Reshaping a minibinder against elongation factor P hydroxylase

The starting design was a helical minibinder of 73 residues that laid its second and third helices against elongation factor P hydroxylase from Gammaproteobacteria. Every structure and binding effect described here was computed, and none is an experimental finding.

Target sequence: MSREKLCSSEVSVAEQHQCEDLIQIFNQLFQDSENTLLVRGDDEPIYLPESMTGNKHQVIFAHGFYASAMHEIAHWCVAGAERRLLEDYGYWYEPDGRSEEQQRLFETVEIVPQAMEKCFCLAAGFKFRVSVDNLNGSPGDTSGFAHNVDLKAQEYLEQGLPDRAQRFFDALAEFYGTGVVTAQSTKDTLSDIPNSQTSACEQGQPVQLPDPVLS

Starting binder: QSEDAKDAFFMLVKLFDDFLESGDPNAKTAMKLMRLMRKIFKEIANSSDDPEINKRFFRKFQTFHLEFQIKFR

Modelled complex:
């Protein structure tokens, strides 16, 4: 009865959730299979296709924030093959209200990627918060959007995520030892989930990925 | 000039709307139009101290970026 029972008491959330670990996990999965790297950027998130970088595609997240990396990875998982051949821009955060029509468009675009982001955060043991810029424009809440994100995330957990997102989800759960799975989680290390209803920190040991591959 | 940049931006707004409603829109051309709009918006932002004007143009660009994402998944 050694230290296996006390995994959550050994590290803080901030020390456990480094964006460099996301870079390592992403690049191990996708640098060869998708010719794509996750890259820490400065002020503005952007996706650059290989035609612009001269090498691999780059998903660039801003400010080195763990949550920002998760957000951009989720958007990358939604983007189709034609879109991934083109550059694309991230949002600037602006504390302003949207019109009703802009809010409808925003929700149409964001429910799926933020539901994937929520699944990734669950697999990593990291707290998810919806990303909205219209807090002052919607009276009393973003609860409708957050609810729809929750419903879609629940659907993903029950049925599985699309291929790239499922691979990233499973790798996160393995790396962080949370024991969180979907119906599509079939790897031997994840098939042993007899205590998945227990706290994720109490389920298992962190699994270290191989040495990082940096861009 | 700042006023020429504002005129060009609204001309691109109209061209973008017309392009998306055409019989044969494509993601590459839509992204080129958005790149031009972003470039002109930054020129307006650099030449104007009025934050409400900058917010108006930024919101318009955001709307088109959302429409692009819906149209070209």
């Amino acid at each position: 009865m050694s230290r296996e029972k006390l995994c959550s008491s050994e590290v803080s959330v901030a020390e456990q959730h480094q964006c460099e670990d996301l870079i390592q996990i992403f690049n191990q999965l996708f640098q060869d299979s998708e010719n794509t790297l996750l890259v820490r950027g400065d002020d503005e998130p952007i996706y650059l296709p290989e035609s612009m970088t001269g090498n691999k595609h780059q998903v660039i997240f801003a400010h080195g924030f763990y949550a920002s990396a998760m957000h951009e990875i989720a958007h990358w998982c939604v983007a189709g093959a034609e879109r991934r051949l083109l550059e694309d821009y991230g949002y600037w955060y602006e504390p302003d209200g949207r019109s009703e029509e802009q809010q409808r468009l925003f929700e149409t675009v964001e429910i799926v990627p933020q539901a994937m982001e929520k699944c990734f955060c669950l697999a990593a043991g990291f707290k998810f918060r919806v990303s909205v810029d219209n807090l002052n424009g919607s009276p009393g809440d973003t609860s409708g959007f957050a609810h729809n994100v929750d419903l879609k995330a629940q659907e993903y957990l029950e049925q599985g995520l699309p291929d790239r997102a499922q691979r990233f989800f499973d790798a996160l759960a393995e790396f962080y030892g949370t024991g969180v799975v979907t119906a599509q989680s079939t790897k031997d290390t994840l098939s042993d989930i007899p205590n998945s209803q227990t706290s994720a920190c109490e389920q298992g040991q962190p699994v270290q990925l191989p040495d990082p591959v940096l861009s | 000039q700042s006023e020429d940049a504002k005129d060009a931006f609204f001309m691109l707004v109209k061209l973008f709307d017309d392009f998306l409603e055409s019989g044969d829109p494509n993601a590459k051309t839509a992204m080129k139009l958005m790149r031009l709009m972003r470039k002109i918006f930054k020129e307006i932002a650099n030449s104007s101290d009025d934050p409400e004007i900058n917010k108006r143009f930024f919101r318009k660009f955001q709307t088109f970026h959302l429409e692009f994402q819906i149209k070209f998944r």

The binder's second helix lay along a target loop spanning L86 to Y89, with salt bridges to target E87 and E44. Its third helix ran past target W92 and D96 to a largely hydrophobic helical patch formed by target L105, F106 and V109. Each mutant was built on the best design so far and compared with it.

The first mutant combined M31S, K42F and Q69Y. In the second helix, M31 had rested on target E87, D88 and Y89, and K42 had grazed target E44; in the third, Q69 had touched target V109. Predicted affinity held steady, and the edits were dropped. S31 met target L86, F42 found target W92, and Y69 hydrogen-bonded to target D88, but these contacts brought no net gain.

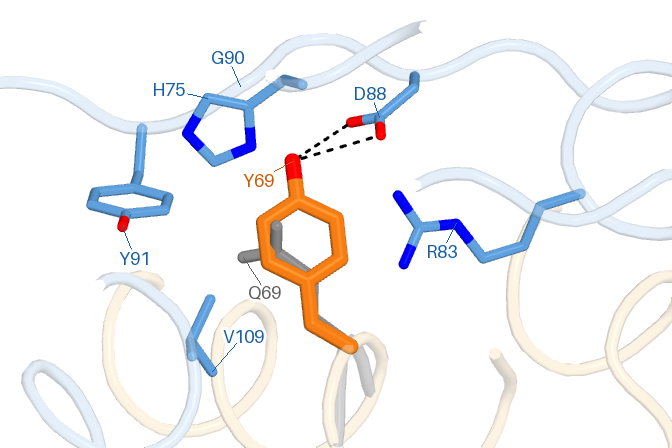
Q69Y near target R83, D88, Y91 and V109, with the old side chain gray, the new one orange and target residues blue. The close-ups each come from a single predicted structure, whose polar contacts are dashed; only those that persist from model to model count as bonds in the text.

Next came L66I, E67K and F72M. L66 had sat on the hydrophobic patch, E67 had brushed target L105, and F72, just beyond the third helix, had bonded through its backbone to target R83. Predicted affinity fell sharply, and no reliable bound structure emerged. Isoleucine branches close to the backbone and may have fitted the patch poorly, though either companion edit could have been responsible.

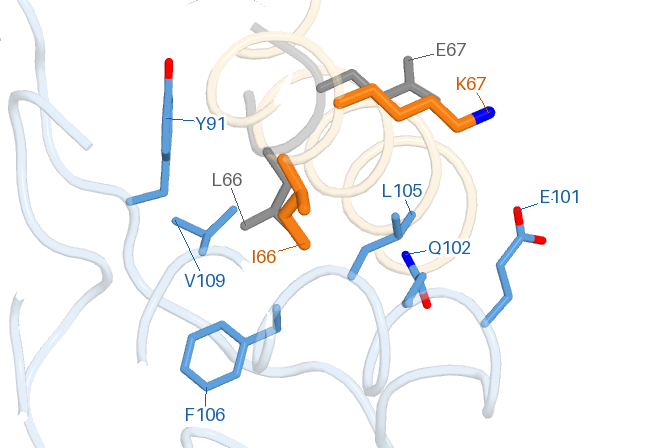
L66I and E67K with target Y91, L105, F106 and V109.

Another mutant carried T63L, L66F and R73S. Besides L66 on the patch, this replaced T63, hydrogen-bonded to target Q102, and the terminal R73, which lightly touched target residues including G80 and R83. The set was computed to be unfavorable, with its placement uncertain. Phenylalanine may have been too bulky, or the lost hydrogen bond may have mattered.

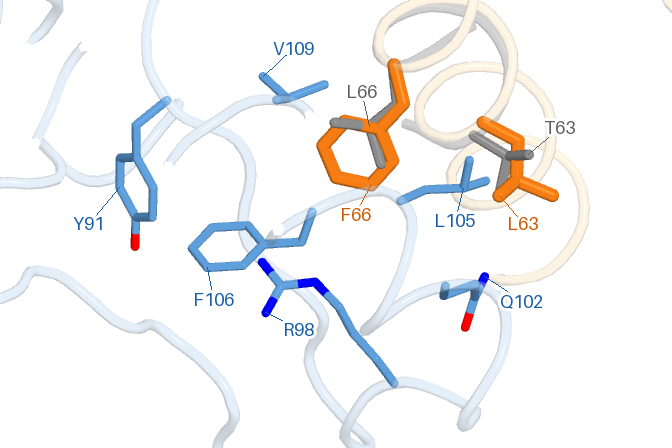
L66F and T63L with target Q102, L105, F106 and V109.

M31L, H65W and E67F followed. M31 and H65 had both leaned on target Y89, H65 also hydrogen-bonding to target D88, while E67 lay near target L105. Predicted affinity dropped steeply, again without a trustworthy complex. Tryptophan's larger ring might have disturbed the bond to target D88.

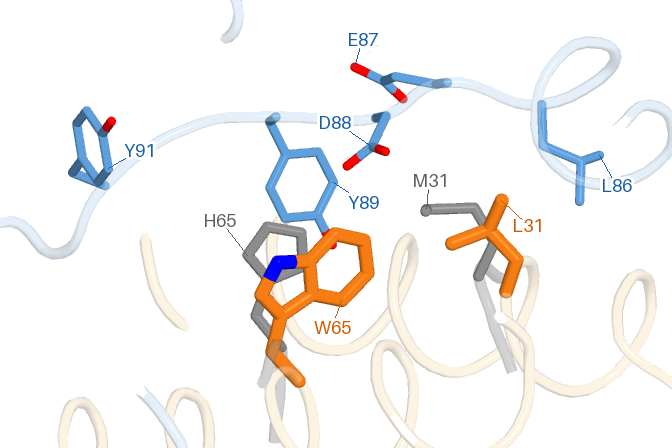
H65W and M31L beside target E87, D88 and Y89.

R59Q and I70E changed two third-helix residues. R59 had paired with target D96, and I70 had rested on target L105, T108 and V109. The pair was computed to be strongly unfavorable, and the binder could not be placed with confidence. Putting a charge against hydrophobic side chains was a plausible cause, as was losing the salt bridge.

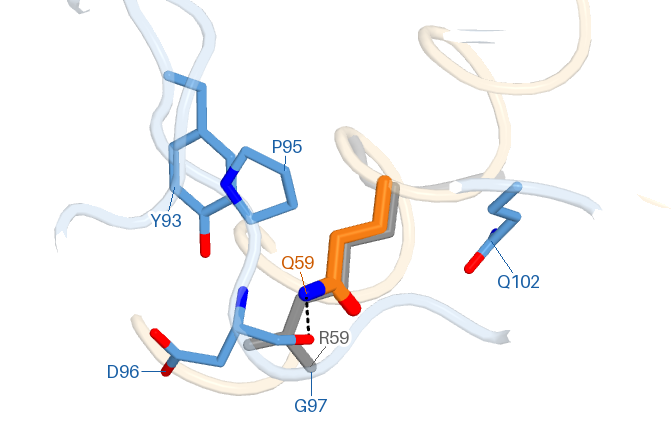
R59Q near target D96, G97 and Q102.

R35K and I70L altered the binder's salt bridge to target E87 and, again, its contact with the patch. Predicted affinity barely moved, so the starting design remained the best design so far. K35 kept the bridge and L70 kept the same partners, suggesting that both positions tolerated a chemically similar substitute.

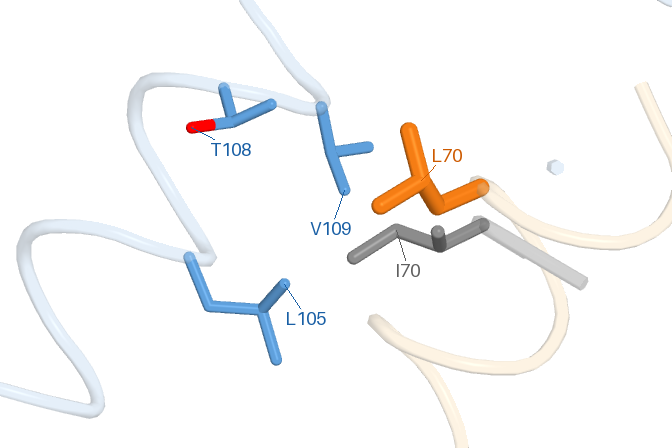
I70L with target L105, T108 and V109.

The next mutant joined M31S, F41Y and Q62E. M31 had covered target E87 to Y89, F41 in the second helix had no stable partner, and Q62 in the third had skimmed target W92. Predicted affinity rose greatly, and all three edits were carried forward. E62 formed a salt bridge with target R98, S31 hydrogen-bonded to the backbone of target E87, and Y41 just reached target W92. Binder R59 also settled against target G97 and R98. The new charge pair was an attractive explanation, although no edit was tested alone.

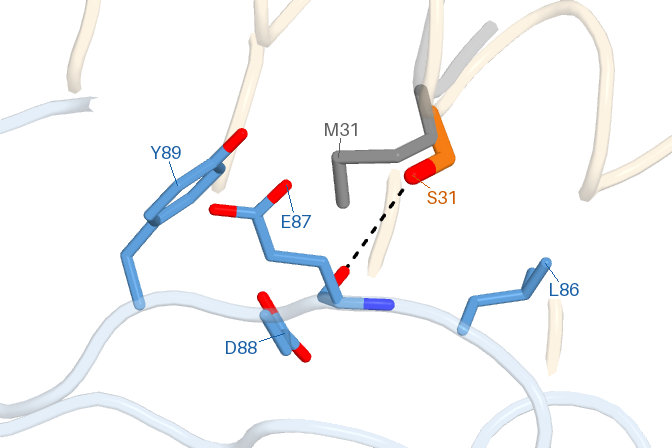
M31S beside target L86, E87, D88 and Y89.

On this new background came F61E and E62Q, where F61 had packed against target Y89 and E62 had paired with target R98. A large fall in predicted affinity followed. E61 hydrogen-bonded to target Y89, and Q62 kept a hydrogen bond to target R98. These probably substituted poorly for aromatic packing and a charge pair.

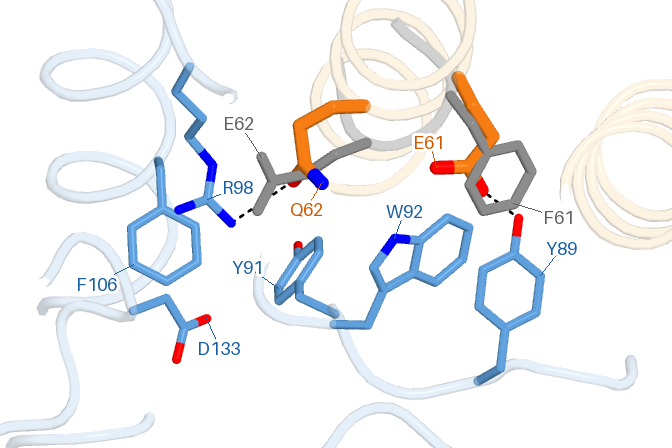
E62Q and F61E with target Y89, W92 and R98.

L36M, Y41F and H65N were then combined. L36 had no lasting target contact, Y41 had grazed target W92, and H65 had held target D88 and Y89. This mutant was computed to be highly unfavorable. Although F41 packed on target W92, N65 made no bond to target D88 and scarcely reached target Y89. Losing the histidine's contacts seemed the likeliest cost.

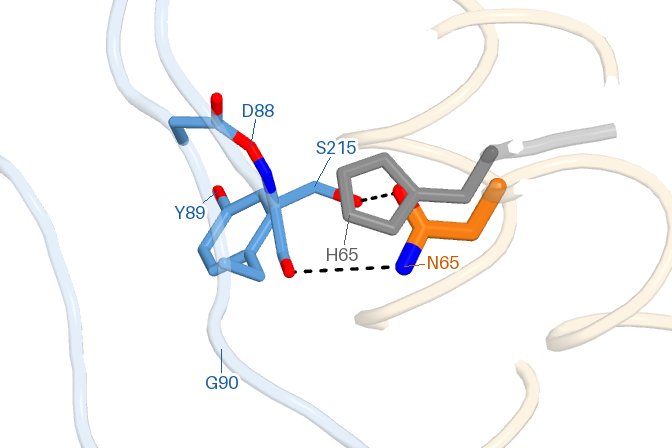
H65N near target D88, Y89 and G90.

A further mutant held A27D, R35K and F72Y. A27 in the second helix had brushed target L86, R35 had paired with target E87, and F72 had rested on target R83. Predicted affinity fell. The binder shifted, D27 came close to the similarly charged target E82, and Y72 almost lost target R83. K35 retained its bridge and had been tolerated earlier, so repulsion or lost packing was the more likely cause.

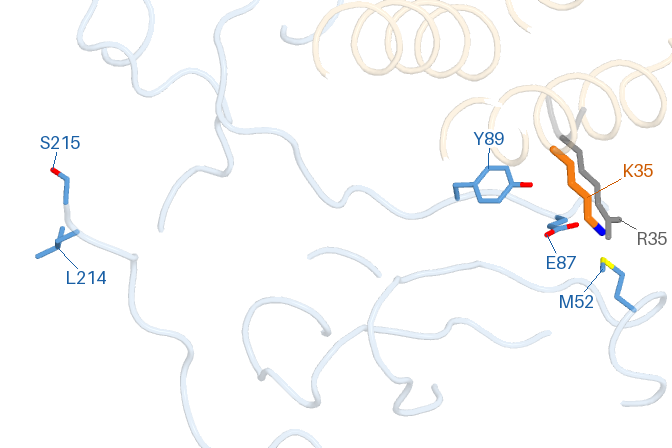
R35K near target E87 and Y89.

K28P, R38Y and R59I each replaced a positive residue. K28 had touched target L86, R38 had touched target Y89, and R59 had lain along target E94 to R98 while pairing with target D133. Predicted affinity was essentially unchanged, and the edits were not kept. P28 still met target L86, Y38 hydrogen-bonded to target E44, and I59 packed on target E94 and G97. Isoleucine gave up polar bonds but also removed a positive charge beside target R98, so gains and losses may have cancelled.

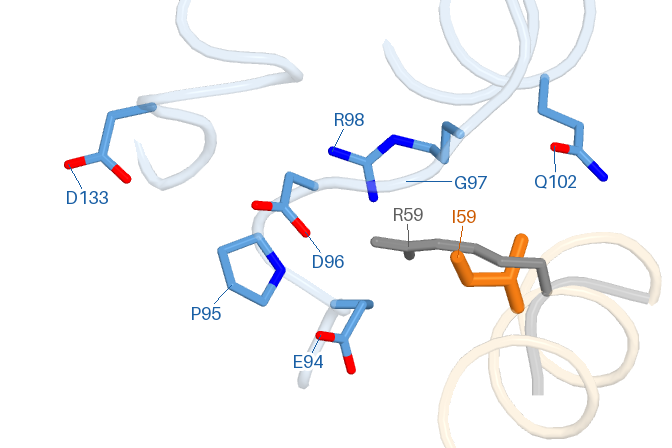
R59I with target E94, G97, R98 and D133.

Then came V13G and K55R. V13, in the first helix, had no steady contact with the target, while K55, in the third, had formed a salt bridge with target D96. The pair was computed to be favorable and became part of the best design so far. G13 also stayed off the interface, R55 packed against target E94 instead, and binder S31 lost its hydrogen bond. These contacts did not readily explain the gain.

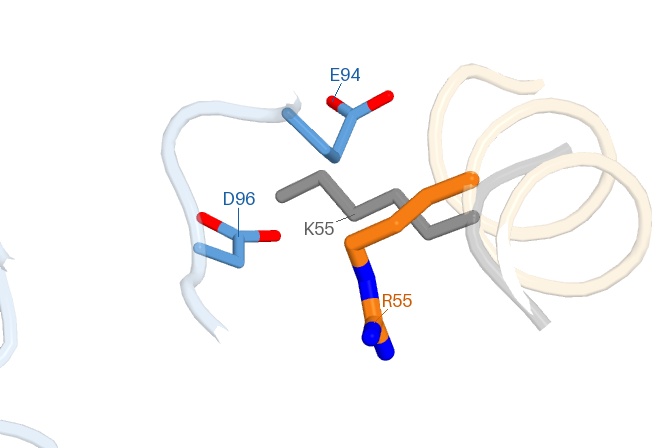
K55R with target E94 and D96.

H65K and Q69Y were tried on that design. H65 had bonded to target D88 and packed on target Y89 and Y91, and Q69 had touched target V109. Predicted affinity declined. K65 bonded to the backbone of target Y89, while Y69 took over target D88. Binder M34 and F72 lost their packing on target Y89 and R83, respectively, suggesting a poorer overall fit.

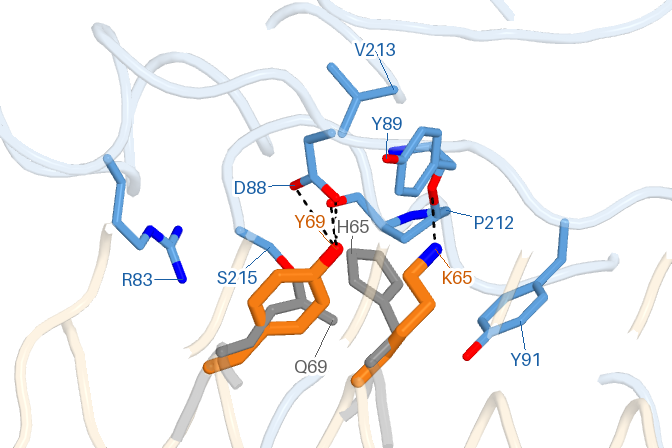
Q69Y and H65K among target R83, D88, Y89 and Y91.

R59Q was paired with H65K, replacing the arginine along target E94, G97 and R98 and the histidine at target D88. Here predicted affinity fell a long way. Q59 bonded to the backbone of target G97 but lost the arginine's packing, and K65 did not engage target D88. Weakening two sites at once probably accounted for the loss.

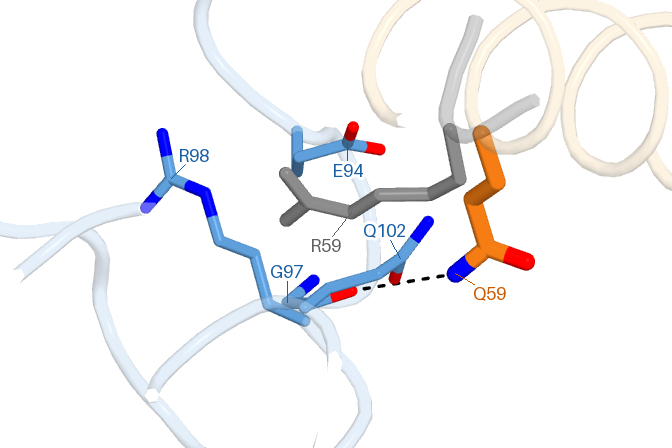
R59Q near target E94, G97, R98 and Q102.

Another mutant combined K42F, H65K and Q69Y. By now K42 had a salt bridge to target E44, with H65 at target D88 and Q69 at target V109. The result was computed to be very unfavorable. F42 found no stable partner, K65 bonded to the backbone of target G90, and Y69 again took target D88. The fall exceeded that for H65K and Q69Y alone, suggesting that the lysine's bridge was useful in this design.

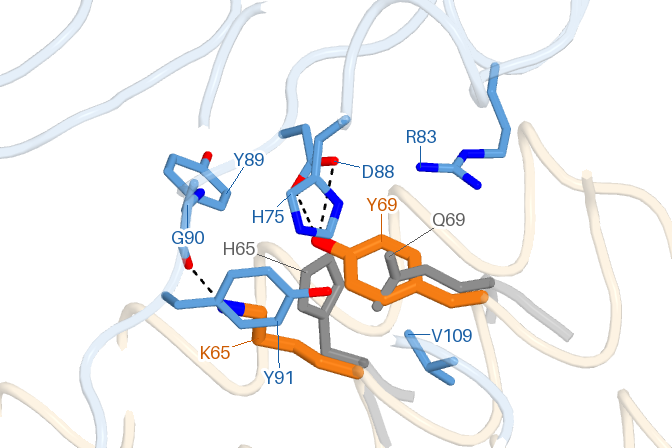
Q69Y and H65K with target D88, Y89, G90 and V109.

T63M and F68L both lay in the third helix, where T63 had lightly touched target Q102 and L105 and F68 had packed against target R83. Predicted affinity went down. M63 packed more fully on its neighbors, but L68 hardly reached target R83. An aromatic face suits arginine's flat, charged end, and losing it may have outweighed the added packing.

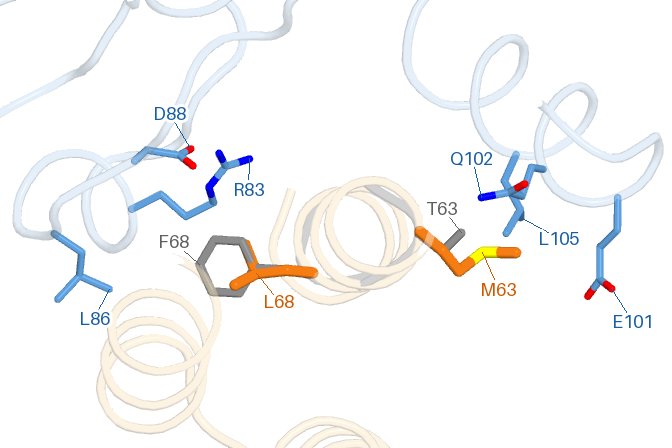
T63M and F68L with target R83, Q102 and L105.

P51R, at a third-helix position without a steady partner, accompanied Q69Y at the contact with target V109. The combination was computed to be unfavorable. R51 made no lasting contact, whereas Y69 bonded to target D88 and the backbone of target V213. Binder M34 again left target Y89, so the tyrosine may have gained contacts at another site's expense.

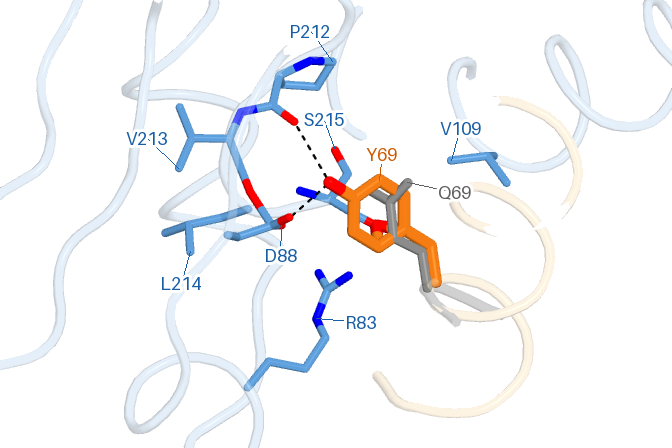
Q69Y near target R83, D88, V109 and V213.

R59Q and Q69Y together replaced the residues lying on target E94, G97 and R98 and on target V109. Predicted affinity fell. Q59 made only a backbone bond with target G97, Y69 bonded to target D88, and binder M34 lost target Y89. Reduced packing at either site could have been responsible.

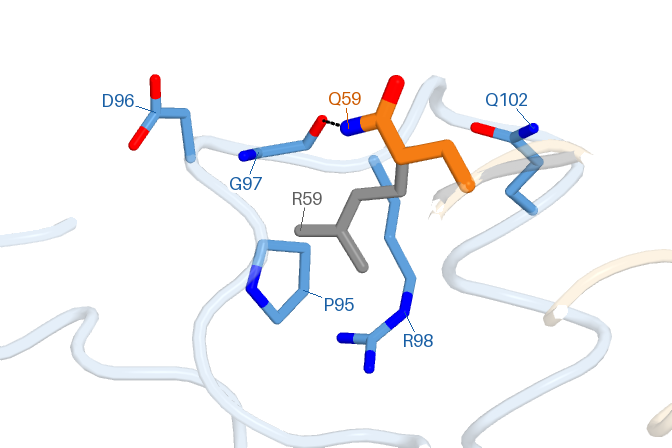
R59Q near target D96, G97 and R98, with the old binder overlaid on the new pose.

The best design overall carried V13G, M31S, F41Y, K55R and Q62E. Its predicted affinity was far above that of the start, and its interface was modelled with confidence.

Final binder: QSEDAKDAFFMLGKLFDDFLESGDPNAKTASKLMRLMRKIYKEIANSSDDPEINRRFFRKFETFHLEFQIKFR

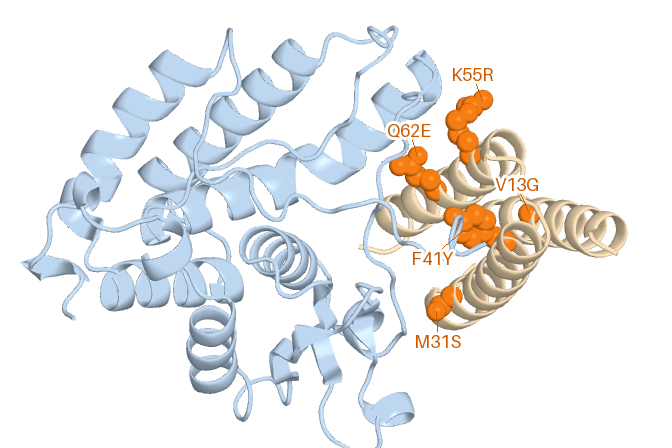
The final complex, with the target pale blue, the binder pale orange and the changed side chains as orange spheres.

For this target, the predictions favored a hydrophobic center flanked by matched charges. On the target's helical patch, they favored leucine at binder position 66 and isoleucine or leucine at 70. They favored H65 at target D88 and Y89, F61 against target Y89, and F68 and F72 against target R83. Around these, the preferred binder charges were E62 facing target R98, arginine or lysine at 35 facing target E87, and K42 facing target E44. Small, polar S31 and long R55 arrived with the predicted gains, while arginine or isoleucine at 59 supplied packing on target E94 and G97.

The predictions argued against replacing H65 or L66, placing acids at binder positions 27, 61 or 70, and using glutamine at 59. Tyrosine at 69 repeatedly added contacts without appearing in an improved design. Because every mutant combined edits, these preferences for individual positions remained inferences.